Target, a DUF6729 domain-containing protein from Dreissena polymorpha, possibly a single domain of it: MFRYFGLRLFLWIPQRLCRMALTCPFCRVTHLTKQGLYRLPRMVLDIDSFYIVATENLHCIKCKKNQIGWSDAILDQLDLATRSSFSVQMMYHSACDNRVNTCCAREA

Starting binder, a nanobody: QVQLVESGGGLVQAGDSLTLSCAASGRIFSNDAMGWFRQHPGKEREFVASINWSDGSTYYADSVKGRFTISRDDVKNMVYLQMNSLKPEDTAVYYCAADRTYTDGGYTYSEIYWGQGTQVTVSS

The two are predicted to dock like this:
Amino acid sequence: MFRYFGLRLFLWIPQRLCRMALTCPFCRVTHLTKQGLYRLPRMVLDIDSFYIVATENLHCIKCKKNQIGWSDAILDQLDLATRSSFSVQMMYHSACDNRVNTCCAREA
Amino acid sequence: QVQLVESGGGLVQAGDSLTLSCAASGRIFSNDAMGWFRQHPGKEREFVASINWSDGSTYYADSVKGRFTISRDDVKNMVYLQMNSLKPEDTAVYYCAADRTYTDGGYTYSEIYWGQGTQVTVSS
């Protein structure tokens, strides 16, 4: 808890940002509904600092399963402009802002 | 961790039938689902069919309903896509997918795994 103290928060809520309804990626029929925030925010490396990114749980009432708002299954449904507003690169154990190439270089 | 290997793709004529197979390595749990997606050149992957592992219930895209049948063999960890009355519009790379389920913080989540894909080409 204290390691997040004083850091900027980026709240990623793709369903509110996208006018299109997001759908369950597997059944492809049910529109997803939000079900609170995903409990594990990520610390993101930026140029001069870190920030915290958090996102929503997106629920399929038919499949009874959630998608994390930054999963590829959700991001792949967004138009280019909306997807580009998610400025975070997620990796195994790290995340970095698109303004930073360091995470990608170290992964290679 | 699940690895998926598709097979059965090829070149066929319109009206022909073809069966795709997907072998899953690793454990498939009862709450998981498996299915097929396809990708036309220059387009994003689209859903084709899925099957729930526990009860065998199936779902189909409207464009393939009545022509394609998904089935499973839970002893061999295999999923099949029987494709009948094939049309040139069915030409695509077909991907097997697994929707693995896990629980965290009282919520149930899905994690989707993909195979490498198999080419299906339907000529007029």

The site on the target takes in loop residues P25 to R28, L37 to L40 and C63, strand residues Q35, G36, N57 and K64 to I68, and A73 in a helix. All structures and binding effects here are computed estimates that only experiments could confirm.

Each mutant carries replacements in the nanobody and is compared with the parent sequence, the best design up to that point. Numbering runs sequentially along each chain and follows no antibody scheme.

## Mutant 1

What does D104V, in CDR3, do to predicted binding?

Result: The mutant is less likely to bind, by the model. D104 forms a salt bridge with target R39, which uncharged valine cannot replace, and this may explain why no reliable pose emerges. The parent sequence stays.

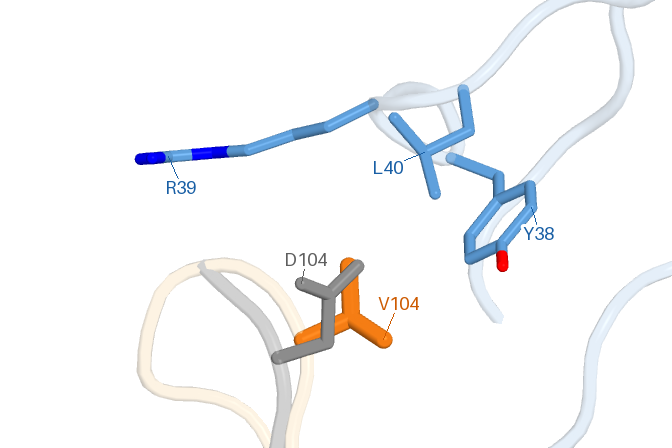
D104V near target Y38, R39 and L40, with the old side chain gray, the new one orange and target residues blue. In every panel, a dashed line is a polar contact in that particular model; only those that persist from model to model count as bonds in the text.

## Mutant 2

How does Y107W, also in CDR3, fare?

Result: Binding is modelled as less likely, so Y107 stays. The tyrosine rests against target Q35 and N66. Tryptophan leaves the pose uncertain, perhaps because its double ring fits poorly there.

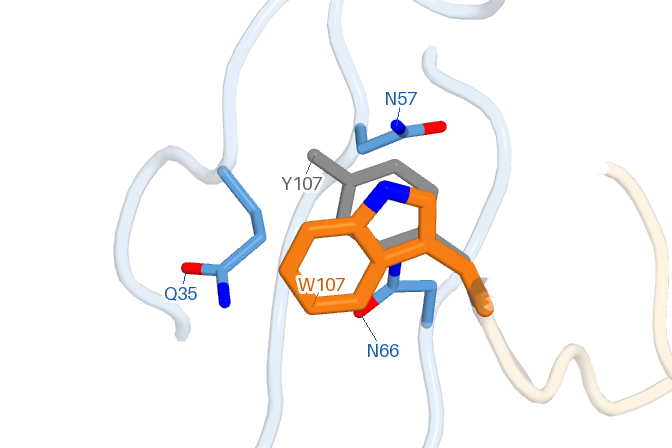
Y107W beside target Q35, N57 and N66.

## Mutant 3

What follows from D99N+Y107A+Y109W in CDR3?

Result: The model makes binding less likely, and the set is dropped. It removes the charge that pairs D99 with target K65, strips the ring from Y107 and enlarges Y109, which hydrogen-bonds to target N57. Without a dependable pose, no single replacement can be blamed.

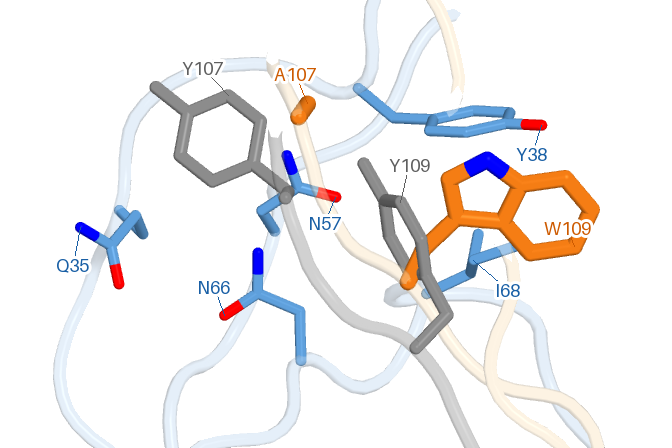
Y109W and Y107A with target Q35, Y38, N57, N66 and I68.

## Mutant 4

What about G35Y+G105F, in CDR1 and CDR3?

Result: This pair is less likely to bind, by the model, and is discarded. Binder G35 has no stable target contact, and G105 only grazes target R39. Rings in place of glycines could crowd the fold or restrict the backbone, but the complex is too uncertain to tell.

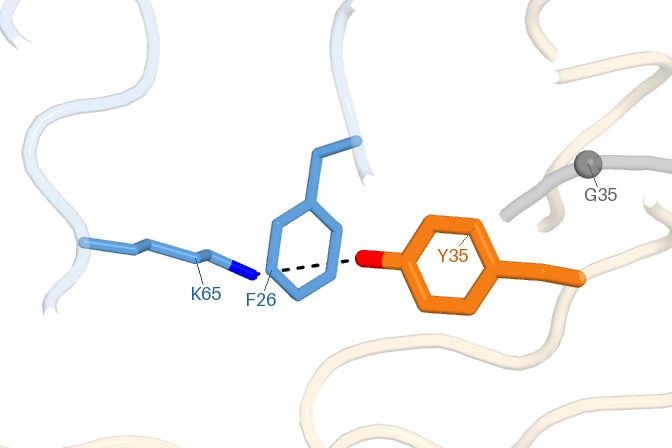
G35Y with target F26 and K65.

## Mutant 5

How does the CDR3 replacement Y109S compare?

Result: Predicted binding becomes less likely, and Y109 remains. Its ring lies against target Y38, N57, N66 and I68, besides hydrogen-bonding to N57. Serine keeps a hydroxyl but lacks the reach and surface, a plausible reason that no trustworthy pose appears.

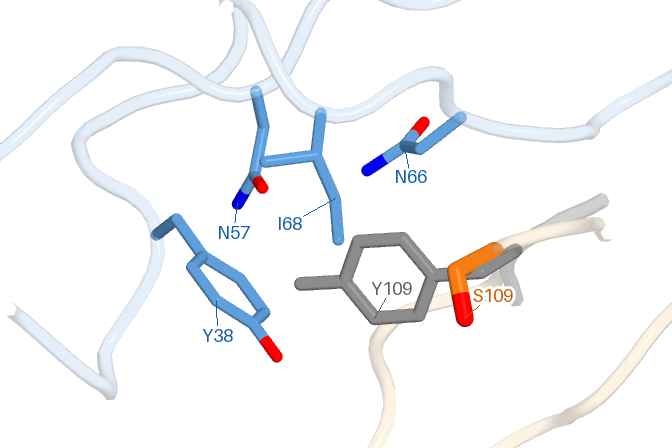
Y109S, laid onto the earlier design's pose, with target Y38, N57, N66 and I68.

## Mutant 6

What happens with S110T in CDR3?

Result: By the model, the mutant is less likely to bind, so serine stays. S110 touches target K65, pairs backbone to backbone with N66 and hydrogen-bonds to Q67. Threonine adds just a methyl group, yet the pose becomes unreliable, suggesting little spare room.

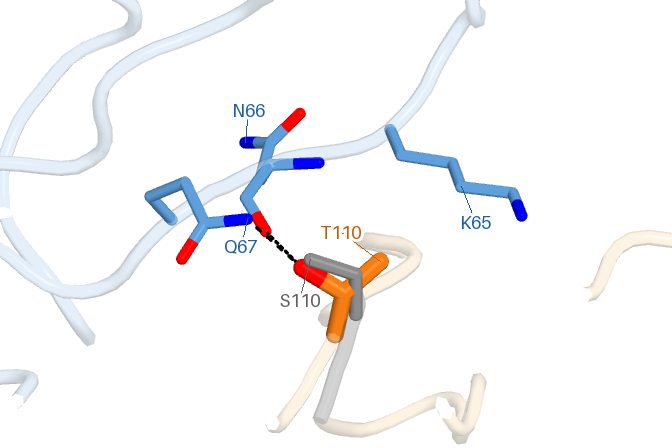
S110T beside target K65, N66 and Q67.

## Mutant 7

Where does D99N+Y107F+S110R leave the design?

Result: It is less likely to bind in the model and is not kept. Asparagine cannot form the salt bridge to target K65, and arginine brings bulk and positive charge near that lysine, while position 107 loses its hydroxyl. The pose is unresolved, and the effects cannot be separated here.

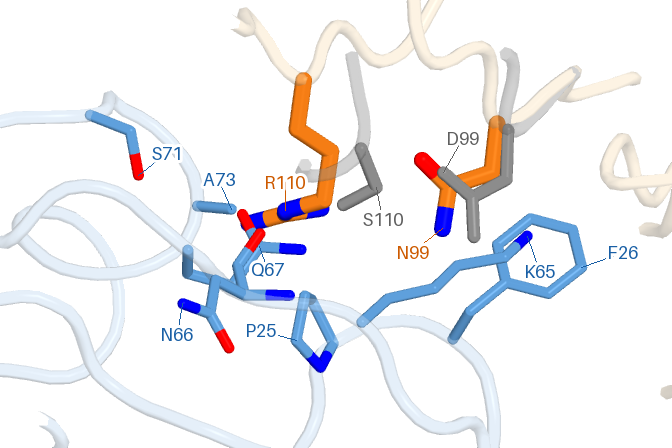
S110R and D99N, laid onto the earlier design's pose, with target P25, F26, K65, N66, Q67, S71 and A73.

## Mutant 8

What does Y107F do by itself?

Result: The mutant is about as likely to bind, by the model, and the parent sequence stands. Phenylalanine still meets target Q35 but no longer N66. The hydroxyl appears dispensable, which points toward D99N, S110R or both as the trouble in mutant 7.

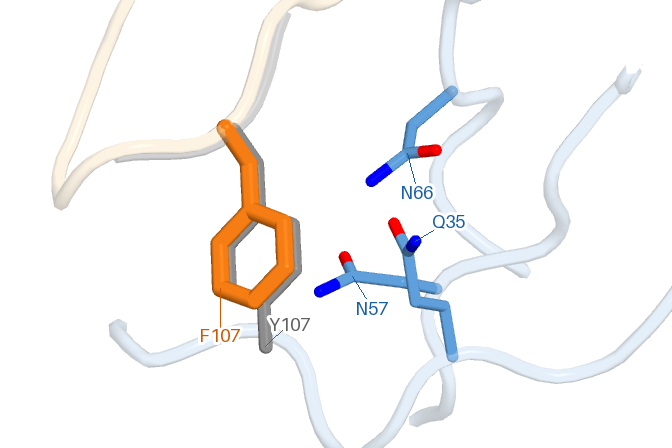
Y107F beside target Q35, N57 and N66.

## Mutant 9

How does Y102A+I112G, both in CDR3, turn out?

Result: Binding is predicted to be less likely, and neither replacement is adopted. Y102 only brushes target I68, while I112 sits against target P25. Both lose nonpolar surface, and either loss could underlie the uncertain pose.

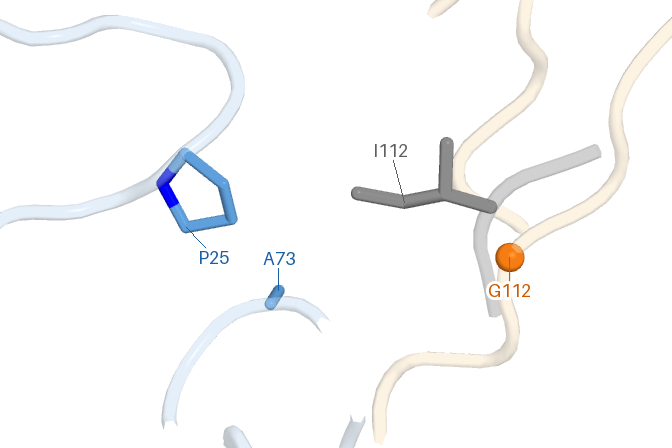
I112G with target P25 and A73.

## Mutant 10

What is the effect of Y107R?

Result: This mutant is more likely to bind, by the model, and becomes the parent sequence. Tyrosine's packing on target Q35 and N66 gives way to a hydrogen bond with the Q35 backbone, and binder T108 gains a backbone hydrogen bond to target N66. Arginine's flexible, polar side chain may suit this strand edge.

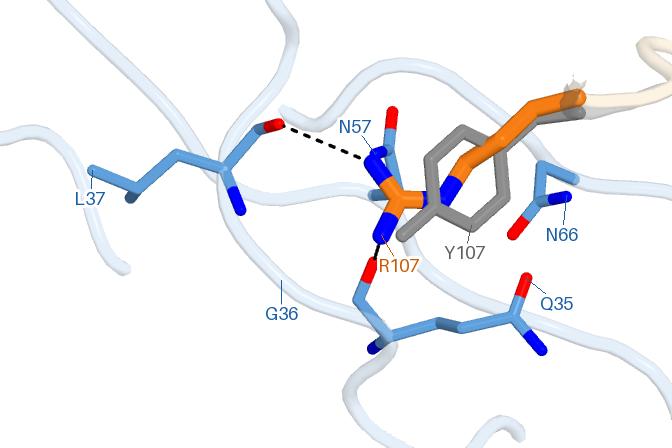
Y107R with target Q35, G36, L37, N57 and N66.

## Mutant 11

And Y102K, in CDR3?

Result: The model rates it far less likely to bind, so Y102 stays. Tyrosine's marginal contact with target I68 does not explain so large a drop, or the lack of a credible pose. The ring may help shape CDR3.

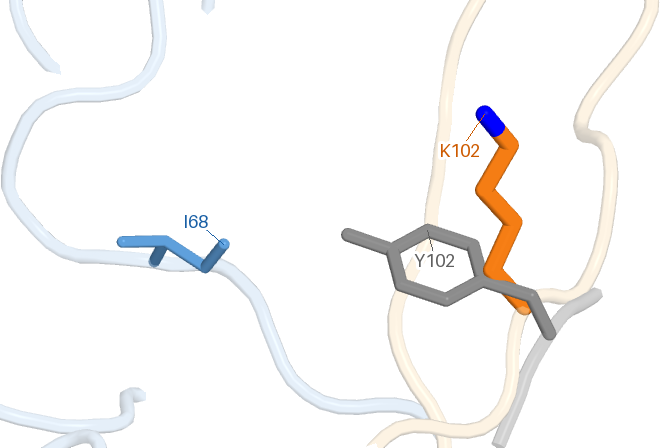
Y102K near target I68.

## Mutant 12

What comes of A33H+R100K+D104E, spanning CDR1 and CDR3?

Result: Binding is more likely, by the model, and all three enter the parent sequence. H33 contacts target F26, as alanine does, and position 100 still has no lasting target contact. The longer E104 trades the salt bridge with target R39 for packing and a hydrogen bond with target Y38.

Elsewhere, binder F47 now meets target R28, binder S50 hydrogen-bonds to the target F26 backbone, and binder Y59 touches target C27. The grip on this loop seems broader, though no one replacement can take the credit.

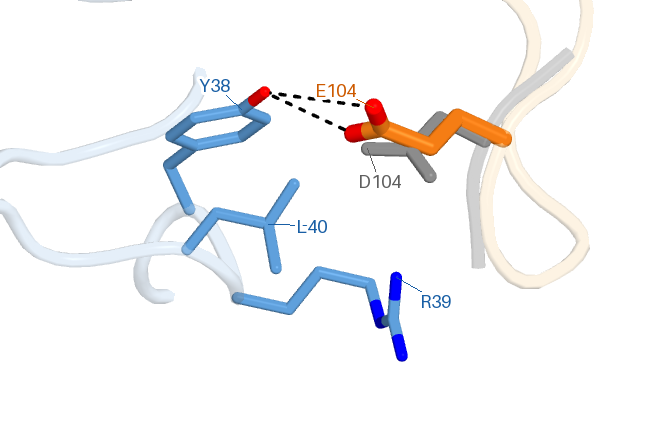
D104E with target Y38, R39 and L40.

## Mutant 13

How does A97Y, at the base of CDR3, perform?

Result: It is far less likely to bind, by the model, and is rejected. The small A97 lies against target F26. Tyrosine yields no convincing pose, probably because it claims space the target's ring needs.

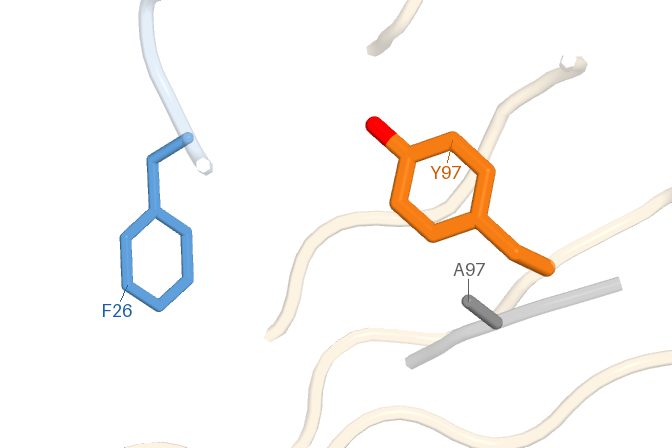
A97Y beside target F26.

## Mutant 14

What does S110D do?

Result: Modelled binding is far less likely, and S110 is retained. Aspartate might seem a partner for target K65, but no reliable pose forms. Like threonine, it is larger than serine and may disturb the close fit with target N66 and Q67.

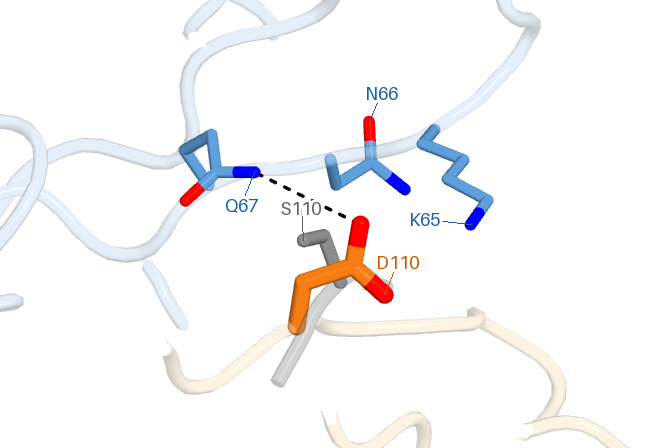
S110D beside target K65, N66 and Q67.

## Mutant 15

How does Y59T+T108Q, in CDR2 and CDR3, compare?

Result: The pair is more likely to bind, by the model, and joins the parent sequence. Y59 touches target C27 and hydrogen-bonds to K62, whereas the smaller T59 rests on target R28. Q108 keeps threonine's packing on target K65 and its backbone bonds to N66.

Binder F47 also reaches target F26, and D99 adds a backbone hydrogen bond with target K65. Meanwhile, S110 loses its packing on target K65, and I112 leaves target A73. The gain may reflect a resettled interface and cannot be assigned to either replacement alone.

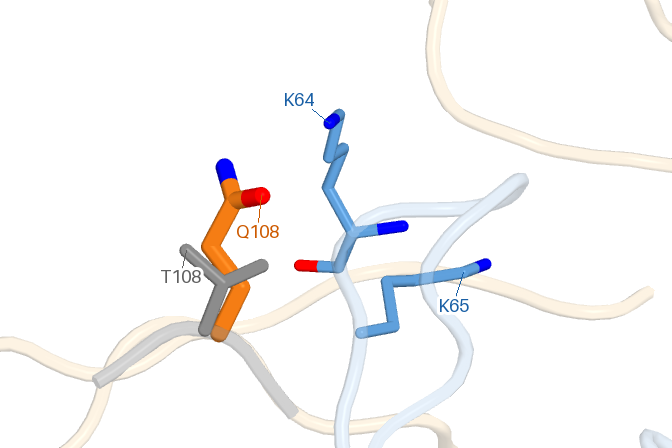
T108Q with target K64 and K65.

## Mutant 16

What happens with A97L?

Result: The mutant is predicted to be far less likely to bind, so alanine stays. Leucine still touches target F26, but binder F47 loses target F26 and R28, and S50 loses its bond to the F26 backbone. As with tyrosine, added bulk probably pushes the target loop out of place.

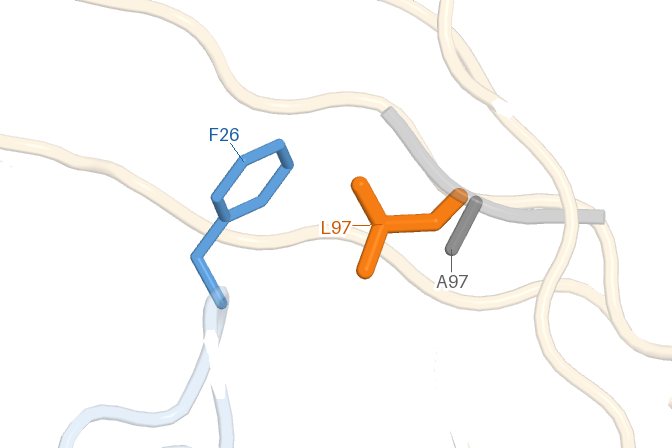
A97L beside target F26.

## Mutant 17

What follows from M34Q+D99S, in CDR1 and CDR3?

Result: By the model, binding is far less likely, and the pair is dropped. Position 34 only skims target F26 either way. S99 still touches F26 but loses the salt bridge and backbone bond with target K65. Binder Q108 loses K65 and a backbone bond to target N66, and S110 loses its bond to target Q67.

Regained packing of S110 on target K65 and I112 on target A73 does not compensate. The missing charge is a likely cause, though M34Q could also unsettle the nanobody's core.

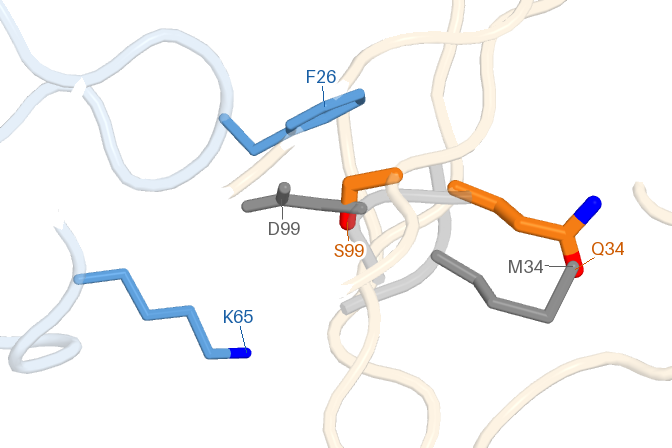
D99S and M34Q with target F26 and K65.

## Mutant 18

How does D99Y+E104F+I112Y, all in CDR3, fare?

Result: This set is far less likely to bind, by the model, and is not adopted. Rings displace the acidic groups that engage target K65 and Y38, and the isoleucine lying on target P25 and F26. Lost polar bonds or crowding could be responsible, but the pose is too doubtful to say.

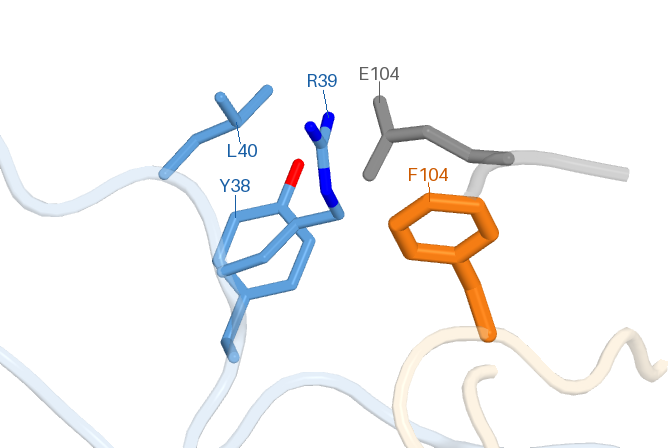
E104F, laid onto the earlier design's pose, with target Y38, R39 and L40.

## Mutant 19

What does R107Y do in the current parent sequence?

Result: The mutant is about equally likely to bind, by the model, and R107 stays. Tyrosine keeps the packing on target Q35 but not the bond to its backbone, and Q108 loses a backbone bond to target N66. Arginine's earlier advantage may therefore depend on the surrounding sequence.

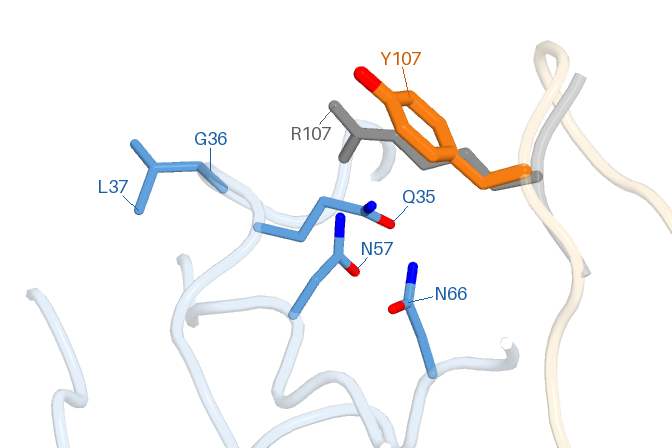
R107Y with target Q35, G36, L37, N57 and N66.

## What the target wants

The best design is mutant 15, carrying A33H+Y59T+R100K+D104E+Y107R+T108Q. It has a confidently predicted interface and, by the model, is far more likely to bind than the starting nanobody.

Final sequence: QVQLVESGGGLVQAGDSLTLSCAASGRIFSNDHMGWFRQHPGKEREFVASINWSDGSTTYADSVKGRFTISRDDVKNMVYLQMNSLKPEDTAVYYCAADKTYTEGGRQYSEIYWGQGTQVTVSS

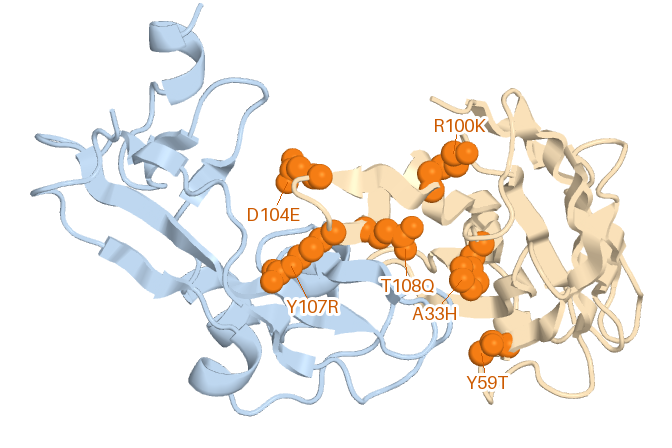
The final complex, with the target pale blue, the binder pale orange and side chains that differ from the start as orange spheres.

The predictions favor a snug pocket for target F26, lined by binder H33, F37, F47, S50, A97, D99 and I112, with position 97 kept small. They also favor CDR3 running along the target strand, its backbone at 108 and 110 paired with target N66. Serine suits 110, and tyrosine at 109 covers target Y38, N57, N66 and I68.

An acid at binder 99 appears to suit target K65, helped by T101, although D99 is never replaced alone. Position 104 fares best with an acid, facing target R39 or Y38. Position 107 is more tolerant, accepting arginine, tyrosine or phenylalanine beside target Q35.

The predictions argue against bulk at binder positions 97 and 110, serine at 109, valine at 104, tryptophan at 107 and lysine at 102, where the cost is large even though the original tyrosine hardly meets the target.